# Refining a minibinder against ribosomal protein bS6

The target is small ribosomal subunit protein bS6 from Oenococcus.

Target sequence: MANYELTYIVRPDLDKDAKAALVTRFDSILSDNGAKIDKSEDWDTRRFAYEINNYRQGTYHIVTFSSEDEKAVNEFDRLAKISGDILRHMIVAVDLEKLADAHAKQAAATQRAAERRAQREAERNAAQAQSSASNQARTAATTSGK

Starting binder: SEEEEYEEIYKEFKEAYKELVLSIMENELDETELKKELDKVEAILKKSEKFKDWEVVGKGENFLVFKRV

All structures and binding effects here are computed, and none has been tested experimentally.

## Step 1: F63Y

Binder Phe63, on the second strand, rests against target Val73, Asp77 and Ile91. The F63Y variant is predicted to keep about the affinity of the starting design, which remains the current lead. Tyr63 still touches Val73 and Ile91 but exchanges Asp77 for a hydrogen bond to target Glu70, apparently an even trade.

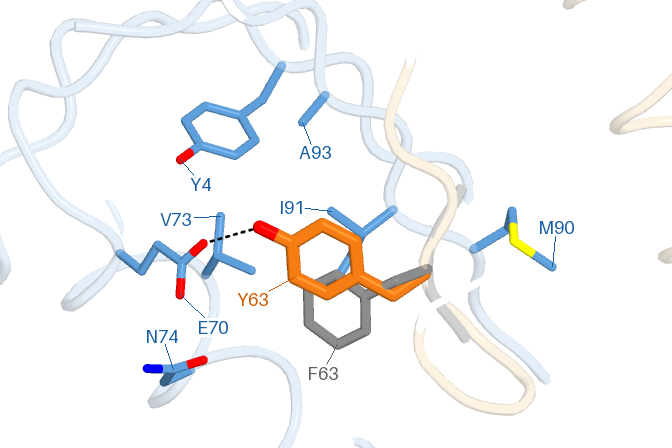
F63Y, with the old side chain gray, the new one orange and target residues, including Glu70, Val73 and Ile91, blue. Throughout, dashed lines are the polar contacts of just the one model drawn; the description keeps to bonds found in a majority of the models.

## Step 2: M25E and F66I

Binder Met25, on the first helix, nestles among target Thr7, Ile9, Arg88, His89 and Met90. Binder Phe66, on the second strand, covers target Val92. Together, M25E and F66I leave the binder's predicted hold much looser. No reliable complex emerges. Burying a charge in place of methionine is probably costly, but either substitution could be responsible.

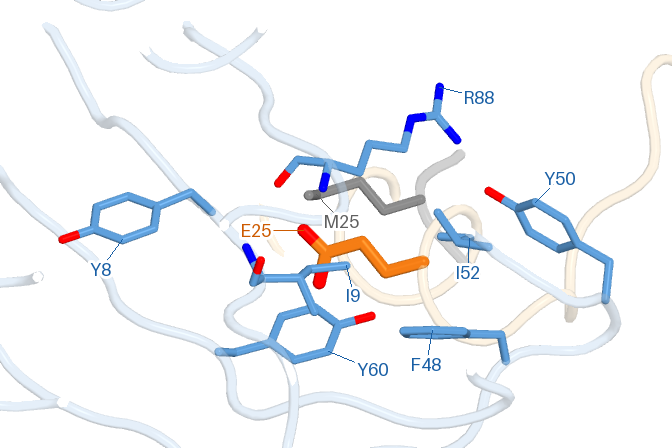
M25E overlaid on the earlier pose, near target Ile9, Tyr50 and Arg88.

## Step 3: L22F, E26Q and F63H

On the binder's first helix, Leu22 touches target Arg46 and Tyr60, and Glu26 forms a salt bridge with Arg46. Binder Phe63 lies against target Val73, Asp77 and Ile91. With L22F, E26Q and F63H, the modeled association deteriorates sharply, and the binder's placement becomes uncertain. Added bulk, lost charge and a more polar ring could each contribute.

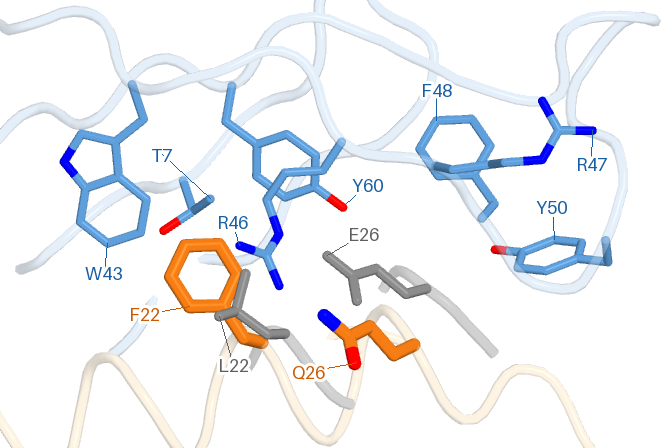
E26Q and L22F superimposed on the earlier pose, beside target Trp43, Arg46 and Tyr60.

## Step 4: F66A

Besides covering target Val92, binder Phe66 makes backbone hydrogen bonds with target Ala93 and Asp95. If F66A is introduced, the target is expected to find the binder a much looser partner. The variant has no dependable docking position. Alanine can make the same backbone bonds, so the ring itself probably matters, supporting either the interface or the binder's fold.

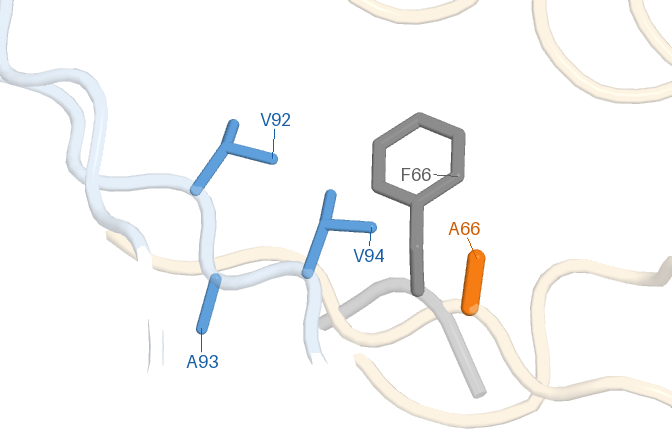
F66A beside target Val92, Ala93 and Val94.

## Step 5: N62V

Asn62, in a binder loop, hydrogen-bonds to target Asp77, touches His89 and pairs its backbone with Ile91. Against the current lead, N62V is predicted to make a far poorer binder. The binder shifts, and of those contacts Val62 retains only the backbone bond. Valine has no polar side-chain group, and its branched shape may suit this loop badly.

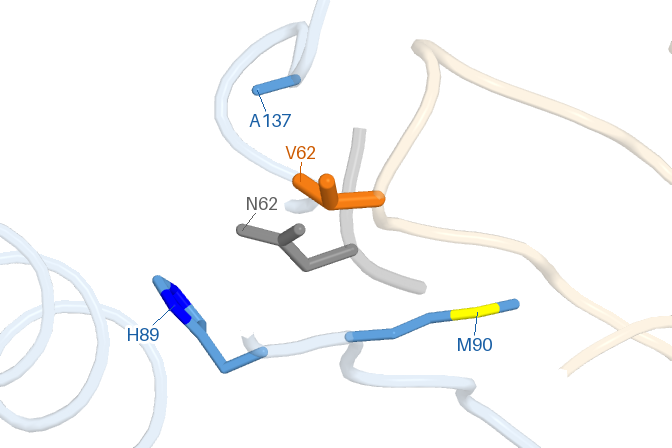
N62V near target His89 and Met90, with the old binder overlaid on the new pose.

## Step 6: I9M

The binder's Ile9, on the first helix, has no consistent contact with the target. When I9M is applied, predicted binding persists essentially unchanged, and the substitution is not kept. Methionine finds no lasting partner either, which probably explains why this hydrophobic swap matters little.

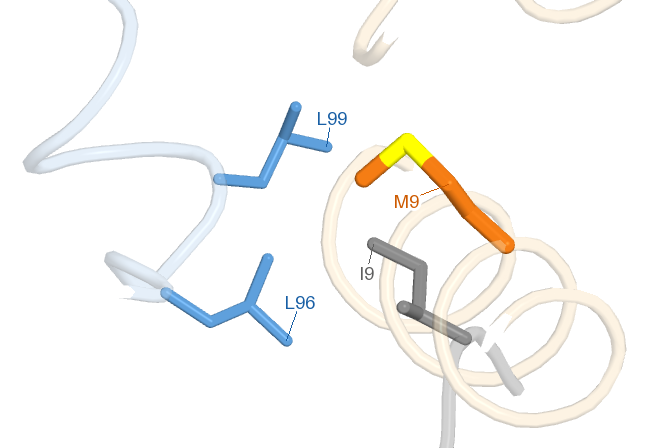
I9M with target Leu96 and Leu99.

## Step 7: M25R and W54V

Binder Met25 fills the site around target Ile9 and Met90, while binder Trp54, on the first strand, leans on target Asp95 and Leu96. The M25R and W54V variant is predicted to lose much of its affinity, and no clear binding arrangement is found. Arginine would bring positive charge near target Arg88, and valine offers less surface than tryptophan, but their effects cannot be separated.

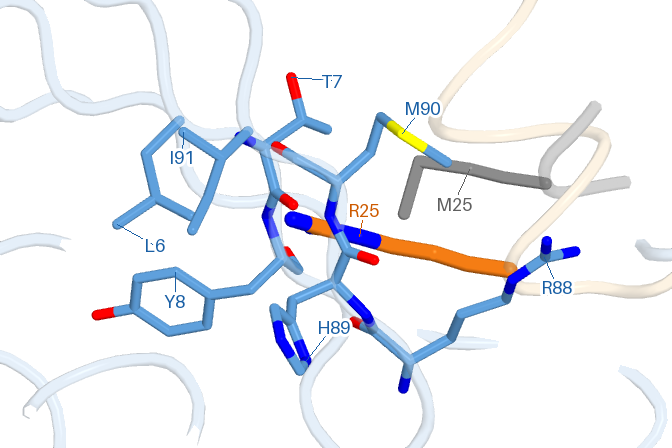
M25R placed on the earlier pose, among target Thr7, Arg88 and Met90.

## Step 8: I24D and L64M

On the binder's first helix, Ile24 hydrogen-bonds through its backbone to target Arg88. On its second strand, Leu64 touches target Met90 and Val92 and pairs with Ile91 and Ala93. I24D and L64M leave the computed grip far looser, with no trustworthy placement. A carboxylate near hydrophobic Met90 may be unfavorable, as may a more flexible replacement for leucine.

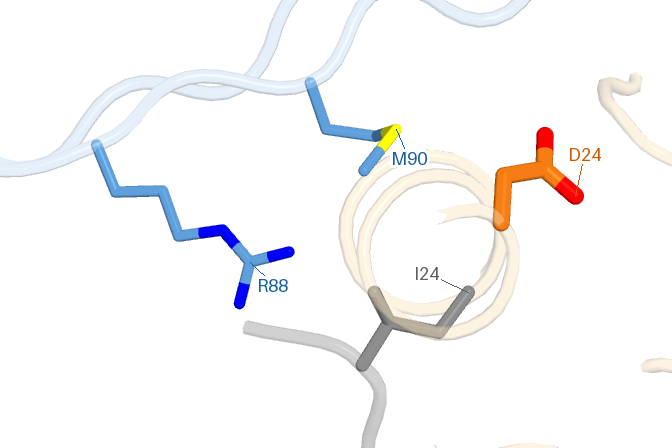
I24D overlaid on the earlier pose, next to target Arg88 and Met90.

## Step 9: Y6E, K18R and F63Y

On the binder's first helix, Tyr6 has no regular partner and Lys18 lies against target Trp43. Binder Phe63 meets target Val73, Asp77 and Ile91. With Y6E, K18R and F63Y, the modeled association improves, and this variant becomes the current lead.

Binder Arg18 forms a salt bridge with target Glu5, and the backbone of binder Glu61 bonds to target Arg88. Binder Glu6 stays unengaged, while Tyr63 only grazes target Met90 and Ile91. The salt bridge is a plausible contributor, though this step isolates none of the substitutions.

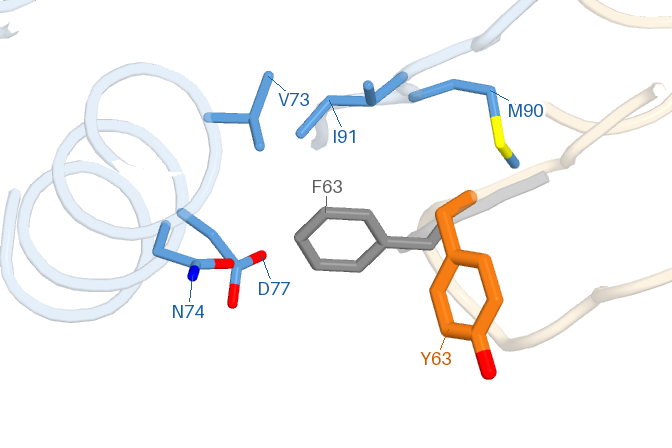
F63Y near target Val73, Met90 and Ile91.

## Step 10: F13Y, N62V and Y63G

Binder Phe13, on the first helix, touches target Val94. Binder Asn62 and Tyr63 lie along target His89 to Ile91, the tyrosine only lightly. With F13Y, N62V and Y63G built in, the target is expected to find a much looser partner. The complex cannot be modeled reliably. N62V was already damaging alone, and glycine may further destabilize the strand.

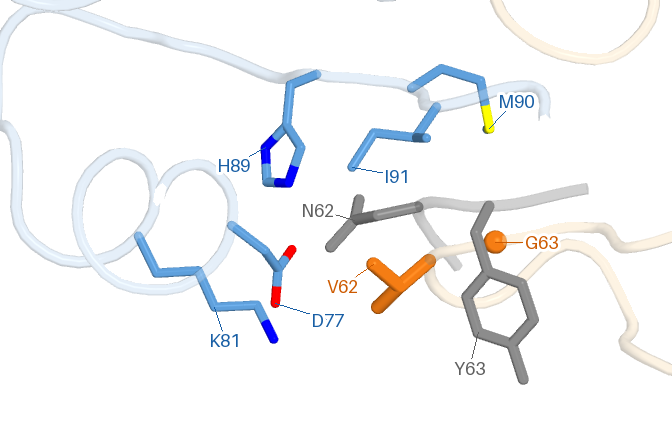
N62V and Y63G superimposed on the earlier pose, near target Asp77, His89 and Ile91.

## Step 11: G60S

Gly60, on the binder's first strand, makes no persistent target contact. Against the current lead, G60S is predicted to leave binding about the same, so it is not carried forward. Ser60 touches target Gln106 and Ala107, and binder Asn62 regains a hydrogen bond to target Asp77. Losses elsewhere, including the bond from binder Met25 to target Tyr50, may offset these gains.

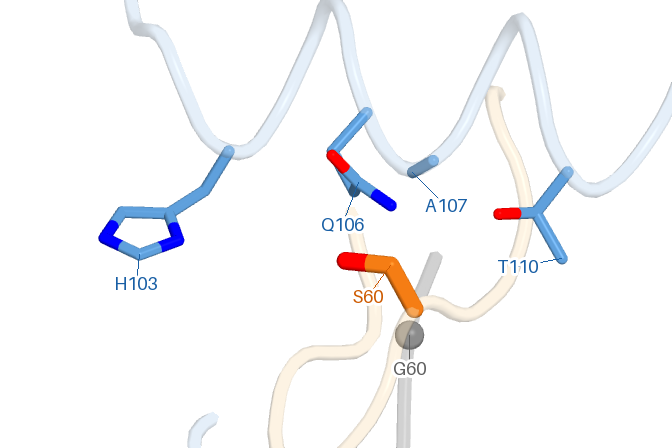
G60S near target Gln106 and Ala107, with the old binder aligned to the new pose.

## Step 12: Y17F, R18K and Y63T

Binder Tyr17, on the first helix, touches target Glu5 and Val92. Binder Arg18 pairs with Glu5, and Tyr63 brushes target Met90 and Ile91. When Y17F, R18K and Y63T are applied, binding is expected to weaken. Phe17 keeps Val92, Lys18 turns to target Trp43 and Thr63 touches Ile91. Neither helix position now engages Glu5, which may explain the decline.

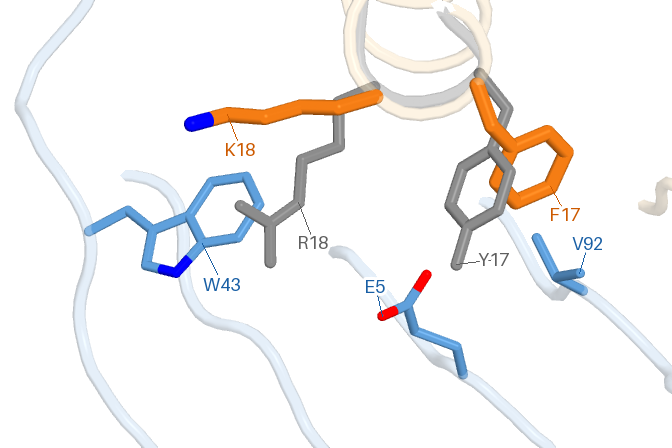
Y17F and R18K with target Glu5, Trp43 and Val92, the old binder overlaid on the new pose.

## Step 13: Y10F, N62H and L64K

Binder Tyr10, on the first helix, skims target Asn3 and Val94. Binder Asn62 and Leu64 pair with the target's strand and touch its His89 and Val92, respectively. The variant carrying Y10F, N62H and L64K is predicted to suffer a large loss of affinity. Its contacts are uncertain, but lysine's charge on a hydrophobic surface is one possible cause.

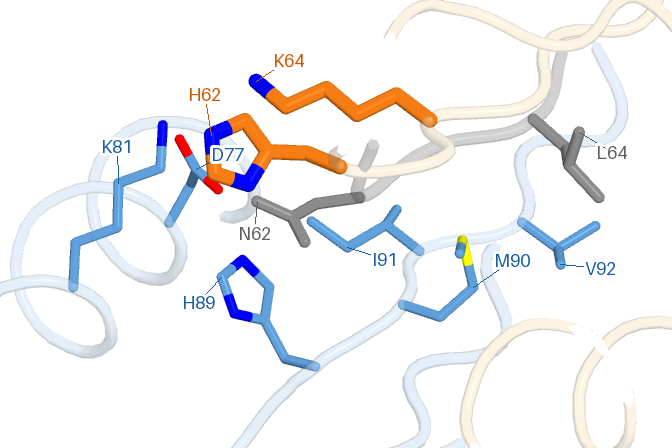
N62H and L64K placed on the earlier pose, near target Asp77, His89 and Val92.

## Step 14: E28N and G58P

Glu28, in a binder loop, touches target Tyr50, while Gly58, on the binder's first strand, has no stable target contact. E28N and G58P leave the predicted hold tighter, and both join the current lead.

Asn28 still touches Tyr50, and Pro58 gains no partner. Binder Tyr63, however, now hydrogen-bonds to target Glu70 and reaches Val73. Proline may restrict the backbone in a way that positions the second strand, although removing the charge at position 28 could also help.

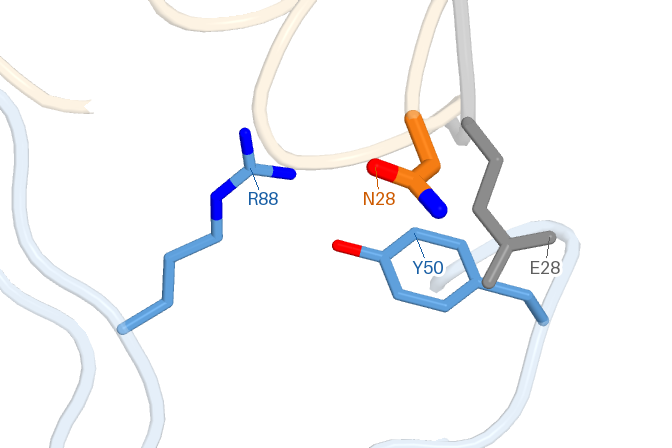
E28N beside target Tyr50 and Arg88, with the old binder aligned to the new pose.

## Step 15: E26W

Binder Glu26 forms a salt bridge with target Arg46 and a backbone bond with Ala49. With E26W, the modeled association deteriorates greatly. Trp26 spreads across target Arg46, Arg47, Phe48 and Tyr60, but both polar interactions disappear. Broader contact apparently cannot replace them on this positively charged stretch.

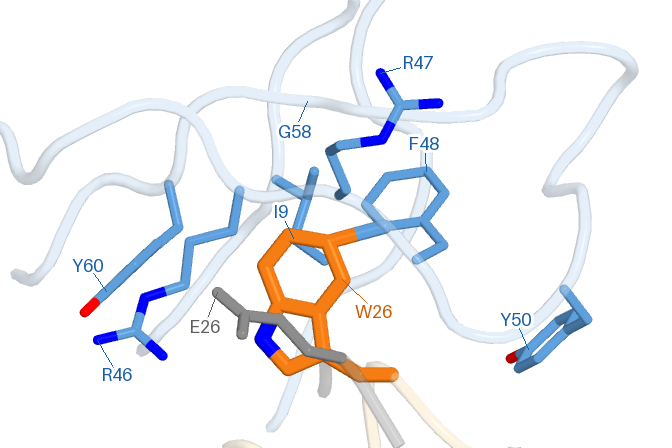
E26W among target Arg46, Arg47, Phe48 and Tyr60.

## Step 16: V21W and N27Q

On the binder's first helix, Val21 sits against target Thr7 and Met90, and Asn27 just reaches target Ala49 and Tyr50. If V21W and N27Q are introduced, the target is predicted to find a far looser partner. Trp21 keeps only Met90, Gln27 grazes Ala49, and binder Phe66 loses target Val92. Tryptophan may be too large for this spot, though it is not tested alone.

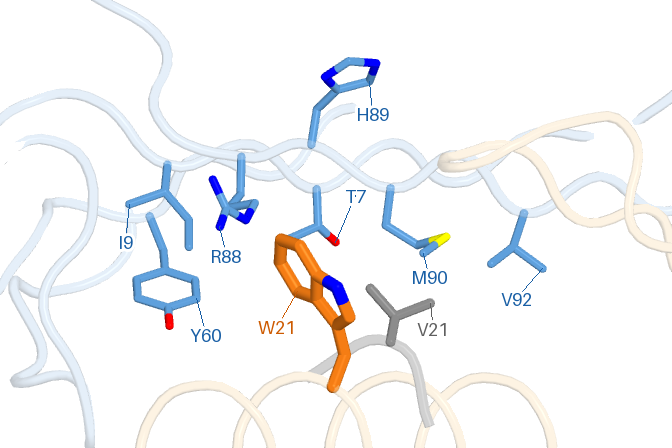
V21W near target Thr7, Met90 and Val92.

## Step 17: G60S

Binder Gly60 still lacks a regular target contact, but the current lead now contains Asn28 and Pro58. Against this background, G60S is predicted to make a better binder, and it is kept.

Ser60 has no steady partner itself, but nearby binder Asn62 gains hydrogen bonds to target Asp77 and His89 and contact with Met90. Serine may help shape the loop. Since it made little difference in step 11, its benefit seems to depend on the surrounding sequence.

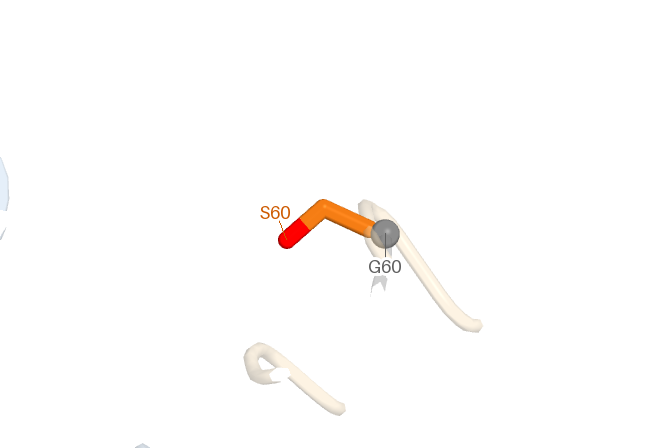
G60S, with no target residue near enough to be shown.

## Step 18: L22Y

Binder Leu22 now lies against target Trp43 and Tyr60. When L22Y is applied, binding is expected to weaken greatly. Tyr22 touches target Arg46 and Tyr60 but leaves Trp43. Some hydrogen bonds appear elsewhere, yet binder Phe13 and Tyr17 both lose target Val94, suggesting that the larger ring disturbs how the helix sits.

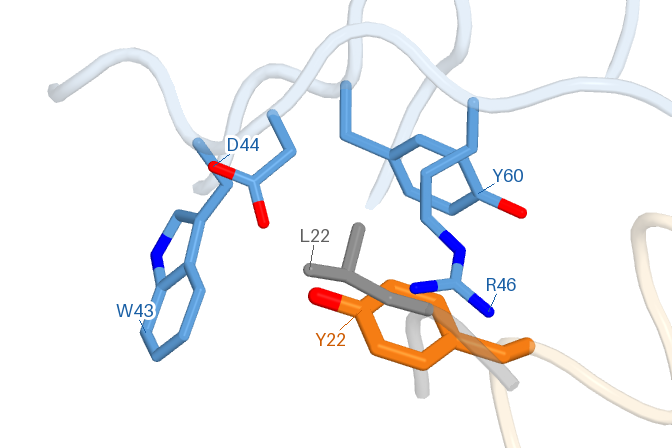
L22Y beside target Trp43, Arg46 and Tyr60.

## Step 19: R18K

Binder Arg18 forms a salt bridge with target Glu5 while resting on Trp43. The R18K variant is predicted to lose a great deal of affinity. Lys18 keeps Trp43 but not the salt bridge, and binder Asn62 loses its bonds to target Asp77 and His89. Since the charge is unchanged, arginine's longer reach and flat guanidinium group probably make the difference.

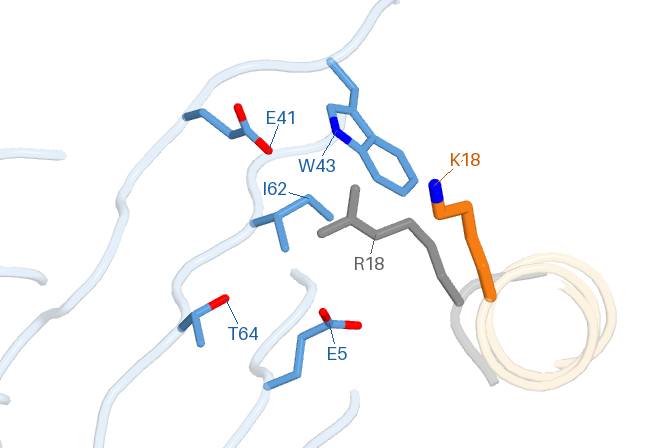
R18K with target Glu5, Glu41 and Trp43.

## What the target wants from a binder

The best design comes from step 17. It carries Y6E, K18R, E28N, G58P, G60S and F63Y, is predicted to bind far better than the start, and has a confidently modeled interface.

Final binder: SEEEEEEEIYKEFKEAYRELVLSIMENNLDETELKKELDKVEAILKKSEKFKDWEVVPKSENYLVFKRV

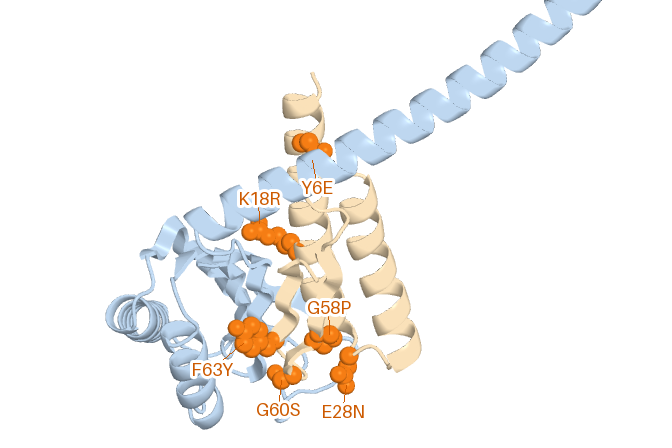
The final complex, with the target pale blue, the binder pale orange and side chains that differ from the start as orange spheres.

The predictions favor a helix lying across the target's sheet and a strand pairing with target Ile91, Ala93 and Asp95. On the binder's helix, they favor moderately sized hydrophobic residues at Val21, Leu22 and Met25. Charged residues flank these: Arg18 for target Glu5, and Glu26 for target Arg46.

Along the binder's pairing strand and the loop before it, they favor polar Asn62, hydrophobic Leu64 and aromatic residues at 63 and 66, though the case against other side chains at 21, 25, 63 and 64 rests on combined substitutions. Binder positions without steady target contact, such as 60, can help indirectly.

The predictions argue against bulky aromatics at binder positions 21, 22 and 26, charges at hydrophobic contacts, valine at 62, loss of the ring at 66, and even the conservative replacement of Arg18 with lysine.